Mutating a minibinder against a bacterial DUF3303 protein

The starting design was a 94-residue minibinder that sat against its target, a bacterial DUF3303 domain-containing protein, mainly through its first strand and second helix. All structures and binding outcomes here were computed, not measured.

Target sequence: MLSQRKKQASMKFHISYEFAPESRNEIQAQFKETGGLPGEGVTMIGRYHAIEGLTGFILAESDDPIAIGKWMQEWTHSISFEIVPVVDDAGIAEVIG

Starting binder: SGEIEIKMNAVGVRKELSDEEIREVADELVEEYFGDEPGVKITLEFLENRVVYRLEFADSDDDDDNKRLVLLFFAFVRSLRRALKRRIRRKRRQ

The two are predicted to dock like this:
């Protein structure tokens, strides 16, 4: 495949979450039911739950922050999120020069 | 076409802060992040054990501008969450 112009790169997101202990059973039930999977246009690179519970983070990739927001809002009845666009070492090297 | 709506929340904050305290912090940040964004609506809805932050704006033909506004909202939510946590920590010392 010939590349005559730079492709627009998908954006990566660090998504941290937390919830209260009293919400644990509701969240676990919804997670068991749905798998917590993203919708169309989002790739979940990984999801890591803190061993002590109540927190964790997701690394996701998408070119559509609306799709990220729609995915997270399925859980906002009981989970708080922080969503931060991030780059890897190659991406930060381009910023630094 | 139509409107784009994104909702995020702060769970448990109403147990620690009054609705007035939450609104004061949020209003300052809404002006900081969205004061120059005509056509963007940021609202707070106070529900039983959470506050919902809602972004609404008209879906435009400019996909990049739509995405920019959602990214700005993510930054706003992060800043607001951190500001509210700081306010809670200060109150707990009293």
């Amino acid at each position: 495949m010939l590349s005559q112009r730079k492709k627009q790169a998908s954006m990566k997101f660090h998504i941290s979450y937390e919830f209260a202990p009293e919400s644990r059973n509701e969240i676990q039930a919804q997670f068991k039911e749905t798998g917590g999977l993203p919708g169309e246009g989002v790739t979940m690179i990984g999801r890591y739950h803190a061993i002590e519970g109540l927190t964790g983070f997701i690394l996701a990739e998408s070119d559509d922050p609306i799709a990220i927001g729609k995915w997270m809002q399925e859980w906002t009845h009981s989970i708080s999120f922080e969503i931060v666009p991030v780059v890897d070492d190659a991406g930060i090297a381009e910023v630094i020069g | 076409s139509g409107e784009i709506e994104i909702k995020m929340n702060a769970v448990g904050v109403r147990k620690e802060l009054s609705d007035e305290e939450i609104r004061e912090v949020a209003d300052e940040l809404v002006e900081e992040y969205f004061g120059d964004e005509p056509g963007v609506k940021i609202t707070l809805e106070f529900l039983e054990n959470r506050v919902v932050y809602r972004l609404e704006f008209a879906d435009s033909d400019d996909d990049d501008d739509n995405k920019r506004l959602v990214l700005l909202f993510f930054a706003f939510v992060r800043s607001l969450r951190r500001a509210l946590k700081r306010r809670i920590r200060r109150k707990r010392r009293q």

The binder's first strand ran along the target helix spanning P65 to Q73 and reached the loop from T76 to S80, where R50 of the binder's third strand also made contact. The binder's second helix laid V70, L71 and F74 on a nonpolar patch around target P65, then presented basic side chains to target E18 and E82. Each step mutated the best design so far, called the template.

Step 1 produced a binder carrying M8S+R82K, which was predicted to match the template in binding the target. Binder M8 had rested against target M72, F81 and I83, whereas serine only grazed T76 and F81. On the binder's second helix, K82 did not keep arginine's salt bridge to target E82. Binder K7 gained packing against target Q73, but the contacts did not clearly explain why the losses cost so little. Neither mutation was kept.

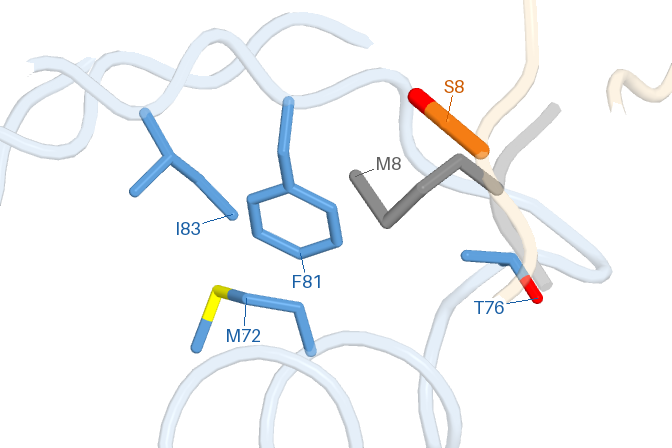
M8S is shown near target M72, T76, F81 and I83, with the old side chain gray, the new one orange and target residues blue. Each close-up shows one of several predicted models, with close polar atoms joined by dashes; the text follows the consensus of the predictions, so the two can differ.

In step 2, the N9V variant's predicted binding outperformed the template's. At the end of the first strand, asparagine had hydrogen-bonded to the backbone of target T76. Valine gave that up, stayed against T76 and formed a backbone hydrogen bond to target S80. Side chains branched at the beta carbon favor strand geometry, which may have helped align this end with the target loop. N9V entered the template.

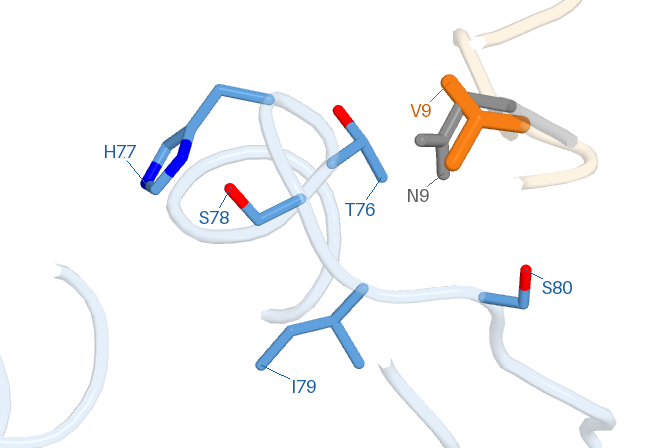
N9V is shown beside the target loop from T76 to S80.

With E5I in step 3, the modelled complex held about as well as before. This first-strand position bonded to target K70 through its backbone, which isoleucine did just as glutamate had. The side chain appeared to matter little, and E5 stayed.

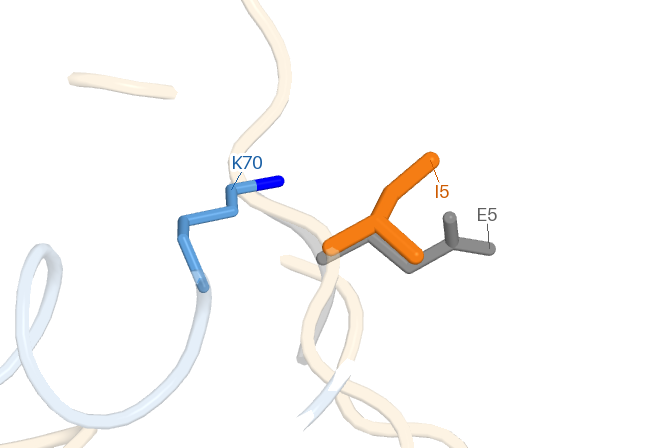
E5I is shown with target K70.

Step 4 gave a binder carrying R82E, which was predicted to bind about as well as the template. A salt bridge to target E82 gave way to neighboring negative charges. Such a reversal should be costly at an important ion pair, so this one was probably peripheral. The mutation was not kept.

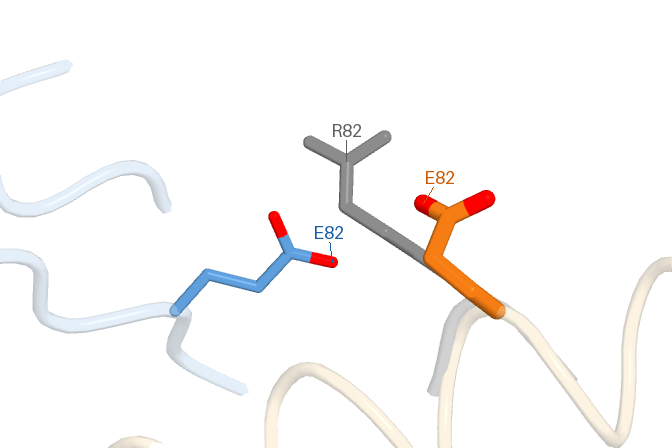
Binder mutation R82E is shown with the target's E82.

In step 5, the R50L variant's predicted binding fell far below the template's. Arginine had reached from the third strand to lie against target H77, which the shorter leucine scarcely met. The binder shifted, losing the E5 backbone bond to target K70 and the I6 packing against target G69 and K70. Arginine's reach may therefore have helped seat the whole first strand, and R50 stayed.

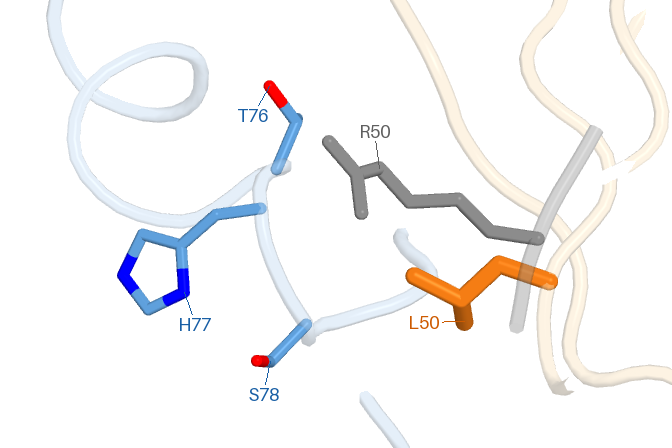
R50L is shown near target T76, H77 and S78.

Owing to K7N in step 6, the modelled complex strengthened. This first-strand residue kept its backbone bond to target Q73, while asparagine also nestled against Q73 and hydrogen-bonded to target T76. A short amide, able to donate and accept hydrogen bonds, plausibly suited these polar neighbors better than a long, flexible lysine. K7N joined N9V in the template.

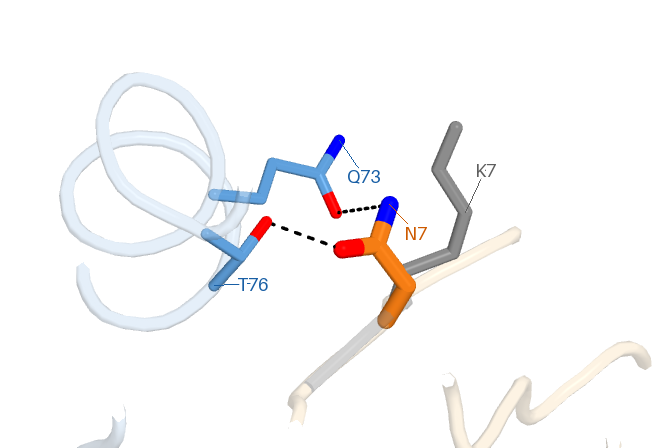
K7N is shown with target Q73 and T76.

Step 7 yielded a binder carrying I6H+R82N, which was predicted to bind far worse than the template. Binder I6 had lain against target G69 and K70, but histidine only brushed I66. Along the same strand, E5 lost its bond to target K70, and M8 left target M72 and F81. Binder N82 lost the salt bridge to target E82, but that position had tolerated charge reversal, making the polar ring at position 6 the likelier cause. Both were discarded.

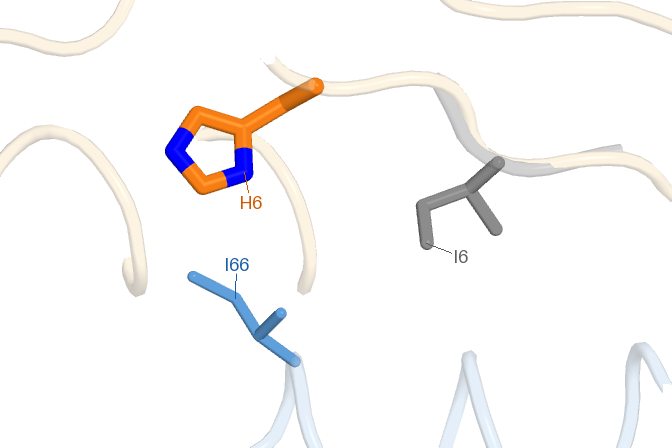
I6H is shown near target I66, with the old binder laid onto the new pose.

In step 8, the V9N variant's predicted binding underperformed the template's. Restoring asparagine brought hydrogen bonds to target T76 and S80, but lost valine's packing against S80. As in step 2, strand preference and nonpolar contact seemed worth more here than a side-chain hydrogen bond, which must repay the cost of shedding water. V9 stayed.

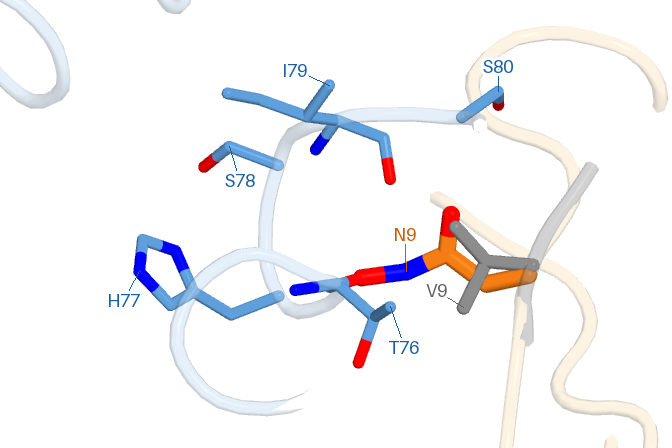
V9N is shown against target residues T76 through S80.

Owing to I4L+K67M in step 9, the modelled complex weakened. On the first strand, leucine skimmed target I66 just as isoleucine had. On the second helix, methionine preserved lysine's contact with target P65 but had no amine to bond to the backbone of target D63. That loss was a plausible cause, though it was not tested alone, and neither mutation was kept.

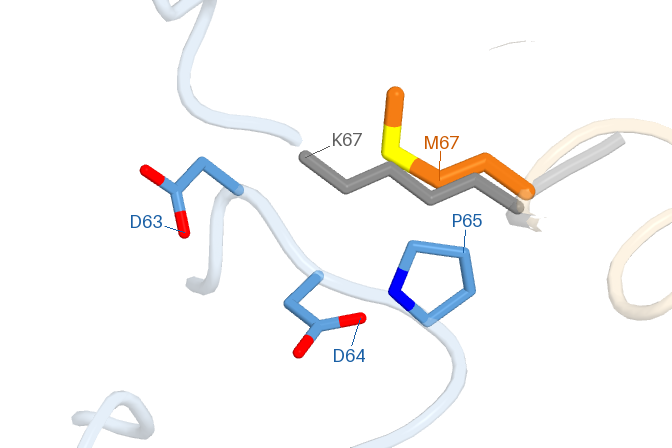
K67M is shown near target D63, D64 and P65.

Step 10 produced a binder carrying N7M+L71F, which trailed the template in predicted binding. Binder M7 retained the contacts with target Q73 but lost the hydrogen bond to T76. On the second helix, F71 still met target F13 and P65 but traded M11 for P85. Either change could have been responsible, and new packing of binder I4 and I6 against target I66 did not compensate. The pair was dropped.

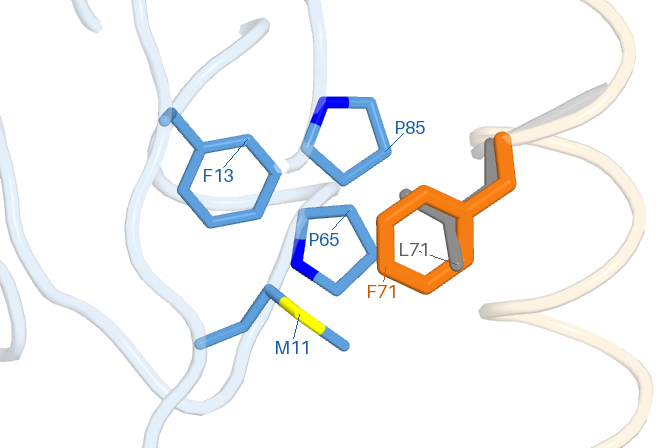
L71F is shown among target M11, F13, P65 and P85.

In step 11, the F74L variant's predicted binding fell short of the template's. From the second helix, phenylalanine had spanned target F13, P65, I68, G69 and I83, while leucine reached only I83. Being hydrophobic was apparently not enough on a patch broad enough for an aromatic ring. F74 stayed.

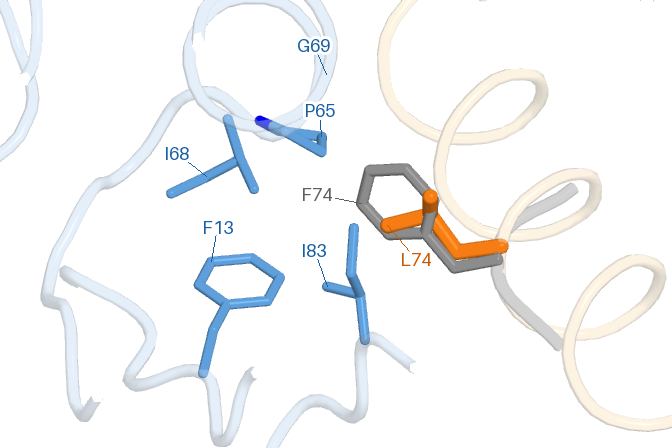
F74L is shown with target F13, P65, I68, G69 and I83.

With R50A+V70W in step 12, the computed complex weakened. Binder A50 no longer reached target H77, and the bulky W70 on the second helix touched target I66 and G69 where valine had touched P65 and I66. Despite new backbone bonds to target S80, the first strand lost contacts with target K70 and M72. This resembled the loosening after R50L, so tryptophan's own effect remained unclear. Neither was kept.

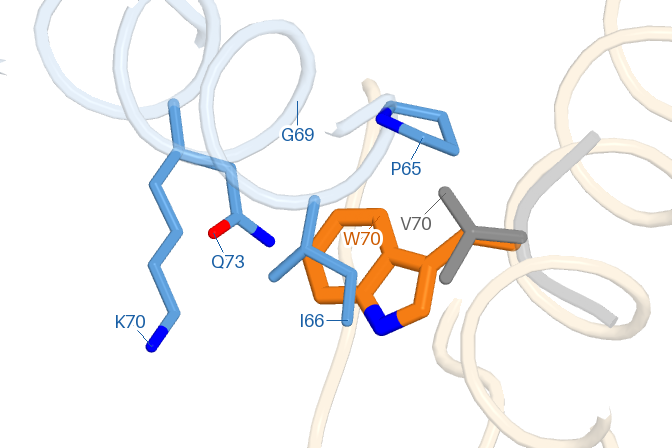
V70W is shown near target P65, I66, G69, K70 and Q73.

Step 13 gave a binder carrying N7H+K67A, which was predicted to underperform the template. Histidine preserved asparagine's contacts and added packing against target T76. Alanine still touched target P65 but lost the bond to the D63 backbone. Together with step 9, this suggested that the lysine's amine mattered, although neither step isolated it. The template was unchanged.

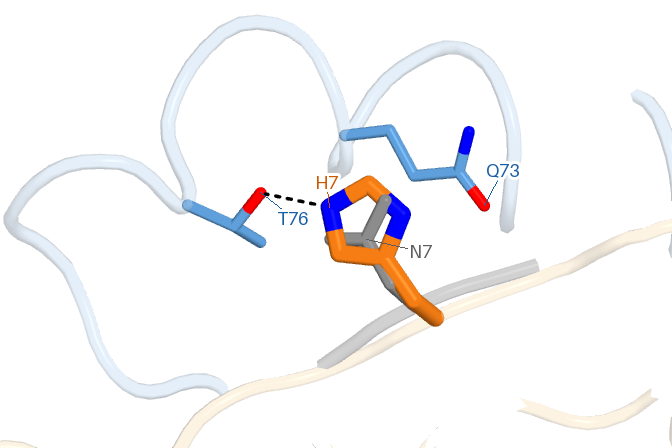
N7H is shown beside target Q73 and T76.

In step 14, the K15G variant's predicted binding paralleled the template's. Glycine removed a salt bridge between a binder loop and target E22. Binder R82 also lost its bridge to target E82, while binder V9 gained a backbone bond to target S80. These ion pairs probably contributed little, as is common where water competes for the charges. K15G was not adopted.

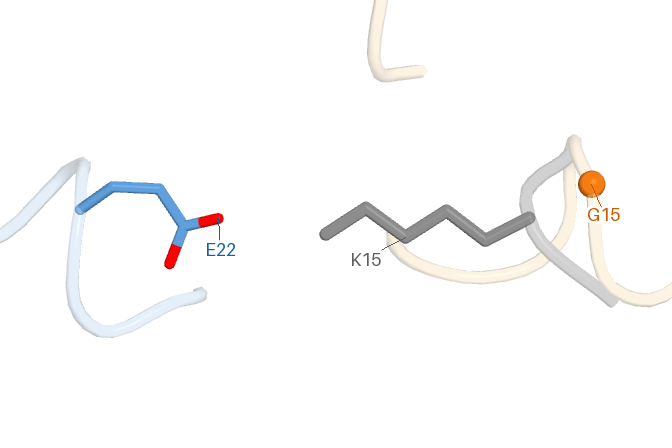
K15G is shown with target E22.

Owing to N7T+V9R in step 15, the modelled complex weakened. Threonine kept the hydrogen bond to target T76 but let go of Q73. Arginine touched target S78 and made a backbone bond to S80, without valine's packing on T76 and S80. Either change may have loosened the first strand, and both were set aside.

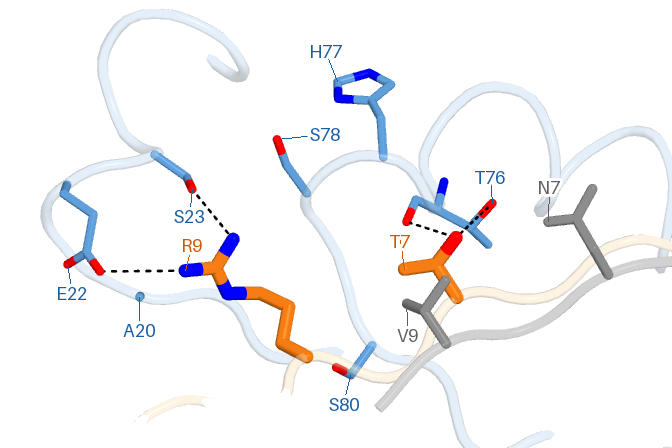
N7T+V9R is shown near target E22, T76, S78 and S80, with the old binder laid onto the new pose.

Step 16 yielded a binder carrying R50S+R82Y, which was predicted to bind less well than the template. Neither new side chain held a lasting contact, so the packing on target H77 and the position 82 salt bridge disappeared, as did the bridge from binder K85 to target E18. Given the earlier tolerance at binder position 82, shortening R50 was the likelier cause. Both arginines stayed.

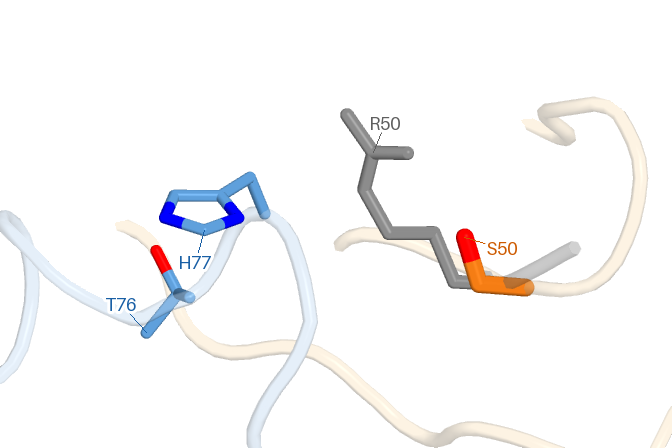
R50S is shown near target T76 and H77.

In step 17, the E5S+L71R variant's predicted binding was about level with the template's. Serine lost the backbone bond to target K70, only grazing K70 and Q73. Arginine lost target F13 but still lay against M11 and P65, perhaps because its hydrocarbon stem could stand in for leucine. The pair was not carried forward.

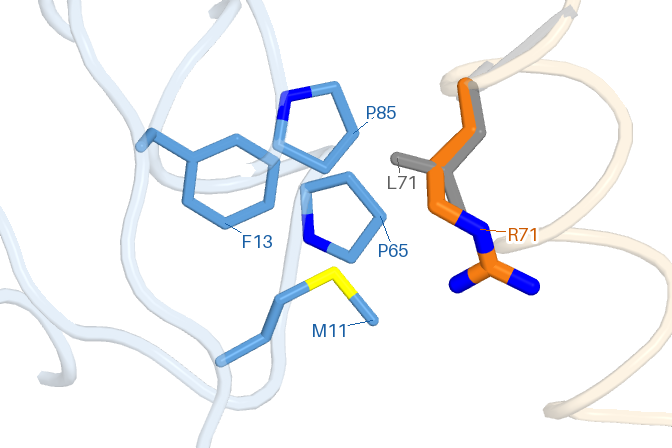
L71R is shown with target M11, F13, P65 and P85.

With V9R+R78K in step 18, the computed complex weakened. On the second helix, K78 lay against target E82 and V84 as arginine had. Binder R9 spread along the target loop from T76 to S80 and bonded to the backbones of T76 and H77. These richer contacts did not explain the decline, though confining a flexible, charged side chain may have carried a cost. Neither mutation was kept.

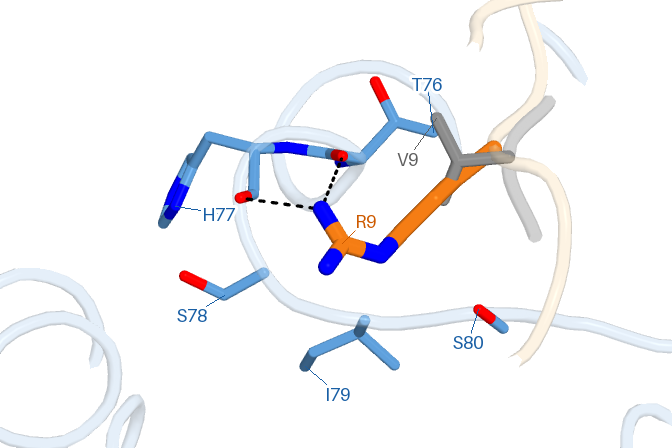
V9R is shown along target residues T76 through S80.

Step 19 produced a binder carrying I6L+V9I, which was predicted to outperform the template. Leucine kept the packing against target G69 and K70. Isoleucine retained valine's contacts with target T76 and S80, reached S78 and I79, and made a backbone bond to S80, although binder K85 lost its bridge to target E18. A larger but still beta-branched side chain at position 9 plausibly fitted the loop better, but the two mutations were not separated. Both were kept.

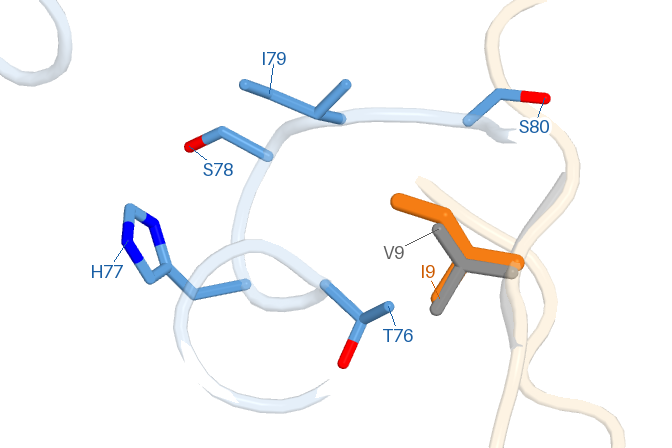
V9I is shown with target T76, H77, S78, I79 and S80.

The best design overall thus carried I6L+K7N+N9I relative to the start. Its predicted binding was far better than the starting design's, and its interface was modelled with confidence.

Final binder: SGEIELNMIAVGVRKELSDEEIREVADELVEEYFGDEPGVKITLEFLENRVVYRLEFADSDDDDDNKRLVLLFFAFVRSLRRALKRRIRRKRRQ

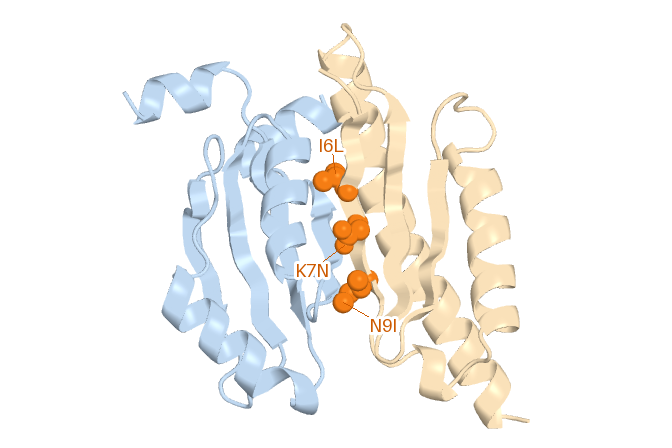
The whole final complex is shown with the target pale blue, the binder pale orange and the side chains that differ from the start as orange spheres.

For this target, the predictions favored a binder strand fitted closely to the target's helix and following loop. That meant an aliphatic residue at position 6 against target G69 and K70, asparagine at 7 to engage target Q73 and T76, and a beta-branched hydrophobic residue at 9 against the T76 to S80 loop. Binder M8 covered target M72, F81 and I83, although serine was tolerated in one paired change. Beyond that strand, the predictions favored arginine at 50 reaching target H77, phenylalanine at 74 across the nonpolar patch, and probably lysine at 67 for the backbone of target D63. Binder V70 and L71 around target P65, and R78 and R81 near target E82, completed the interface, but none was tested alone.

The changes to avoid, by these predictions, were shortening binder R50, shrinking F74 and returning asparagine to position 9. Paired mutations also argued against histidine at 6 and arginine at 9. The side chains at binder positions 5, 15 and 82 made little predicted difference, even where they formed salt bridges.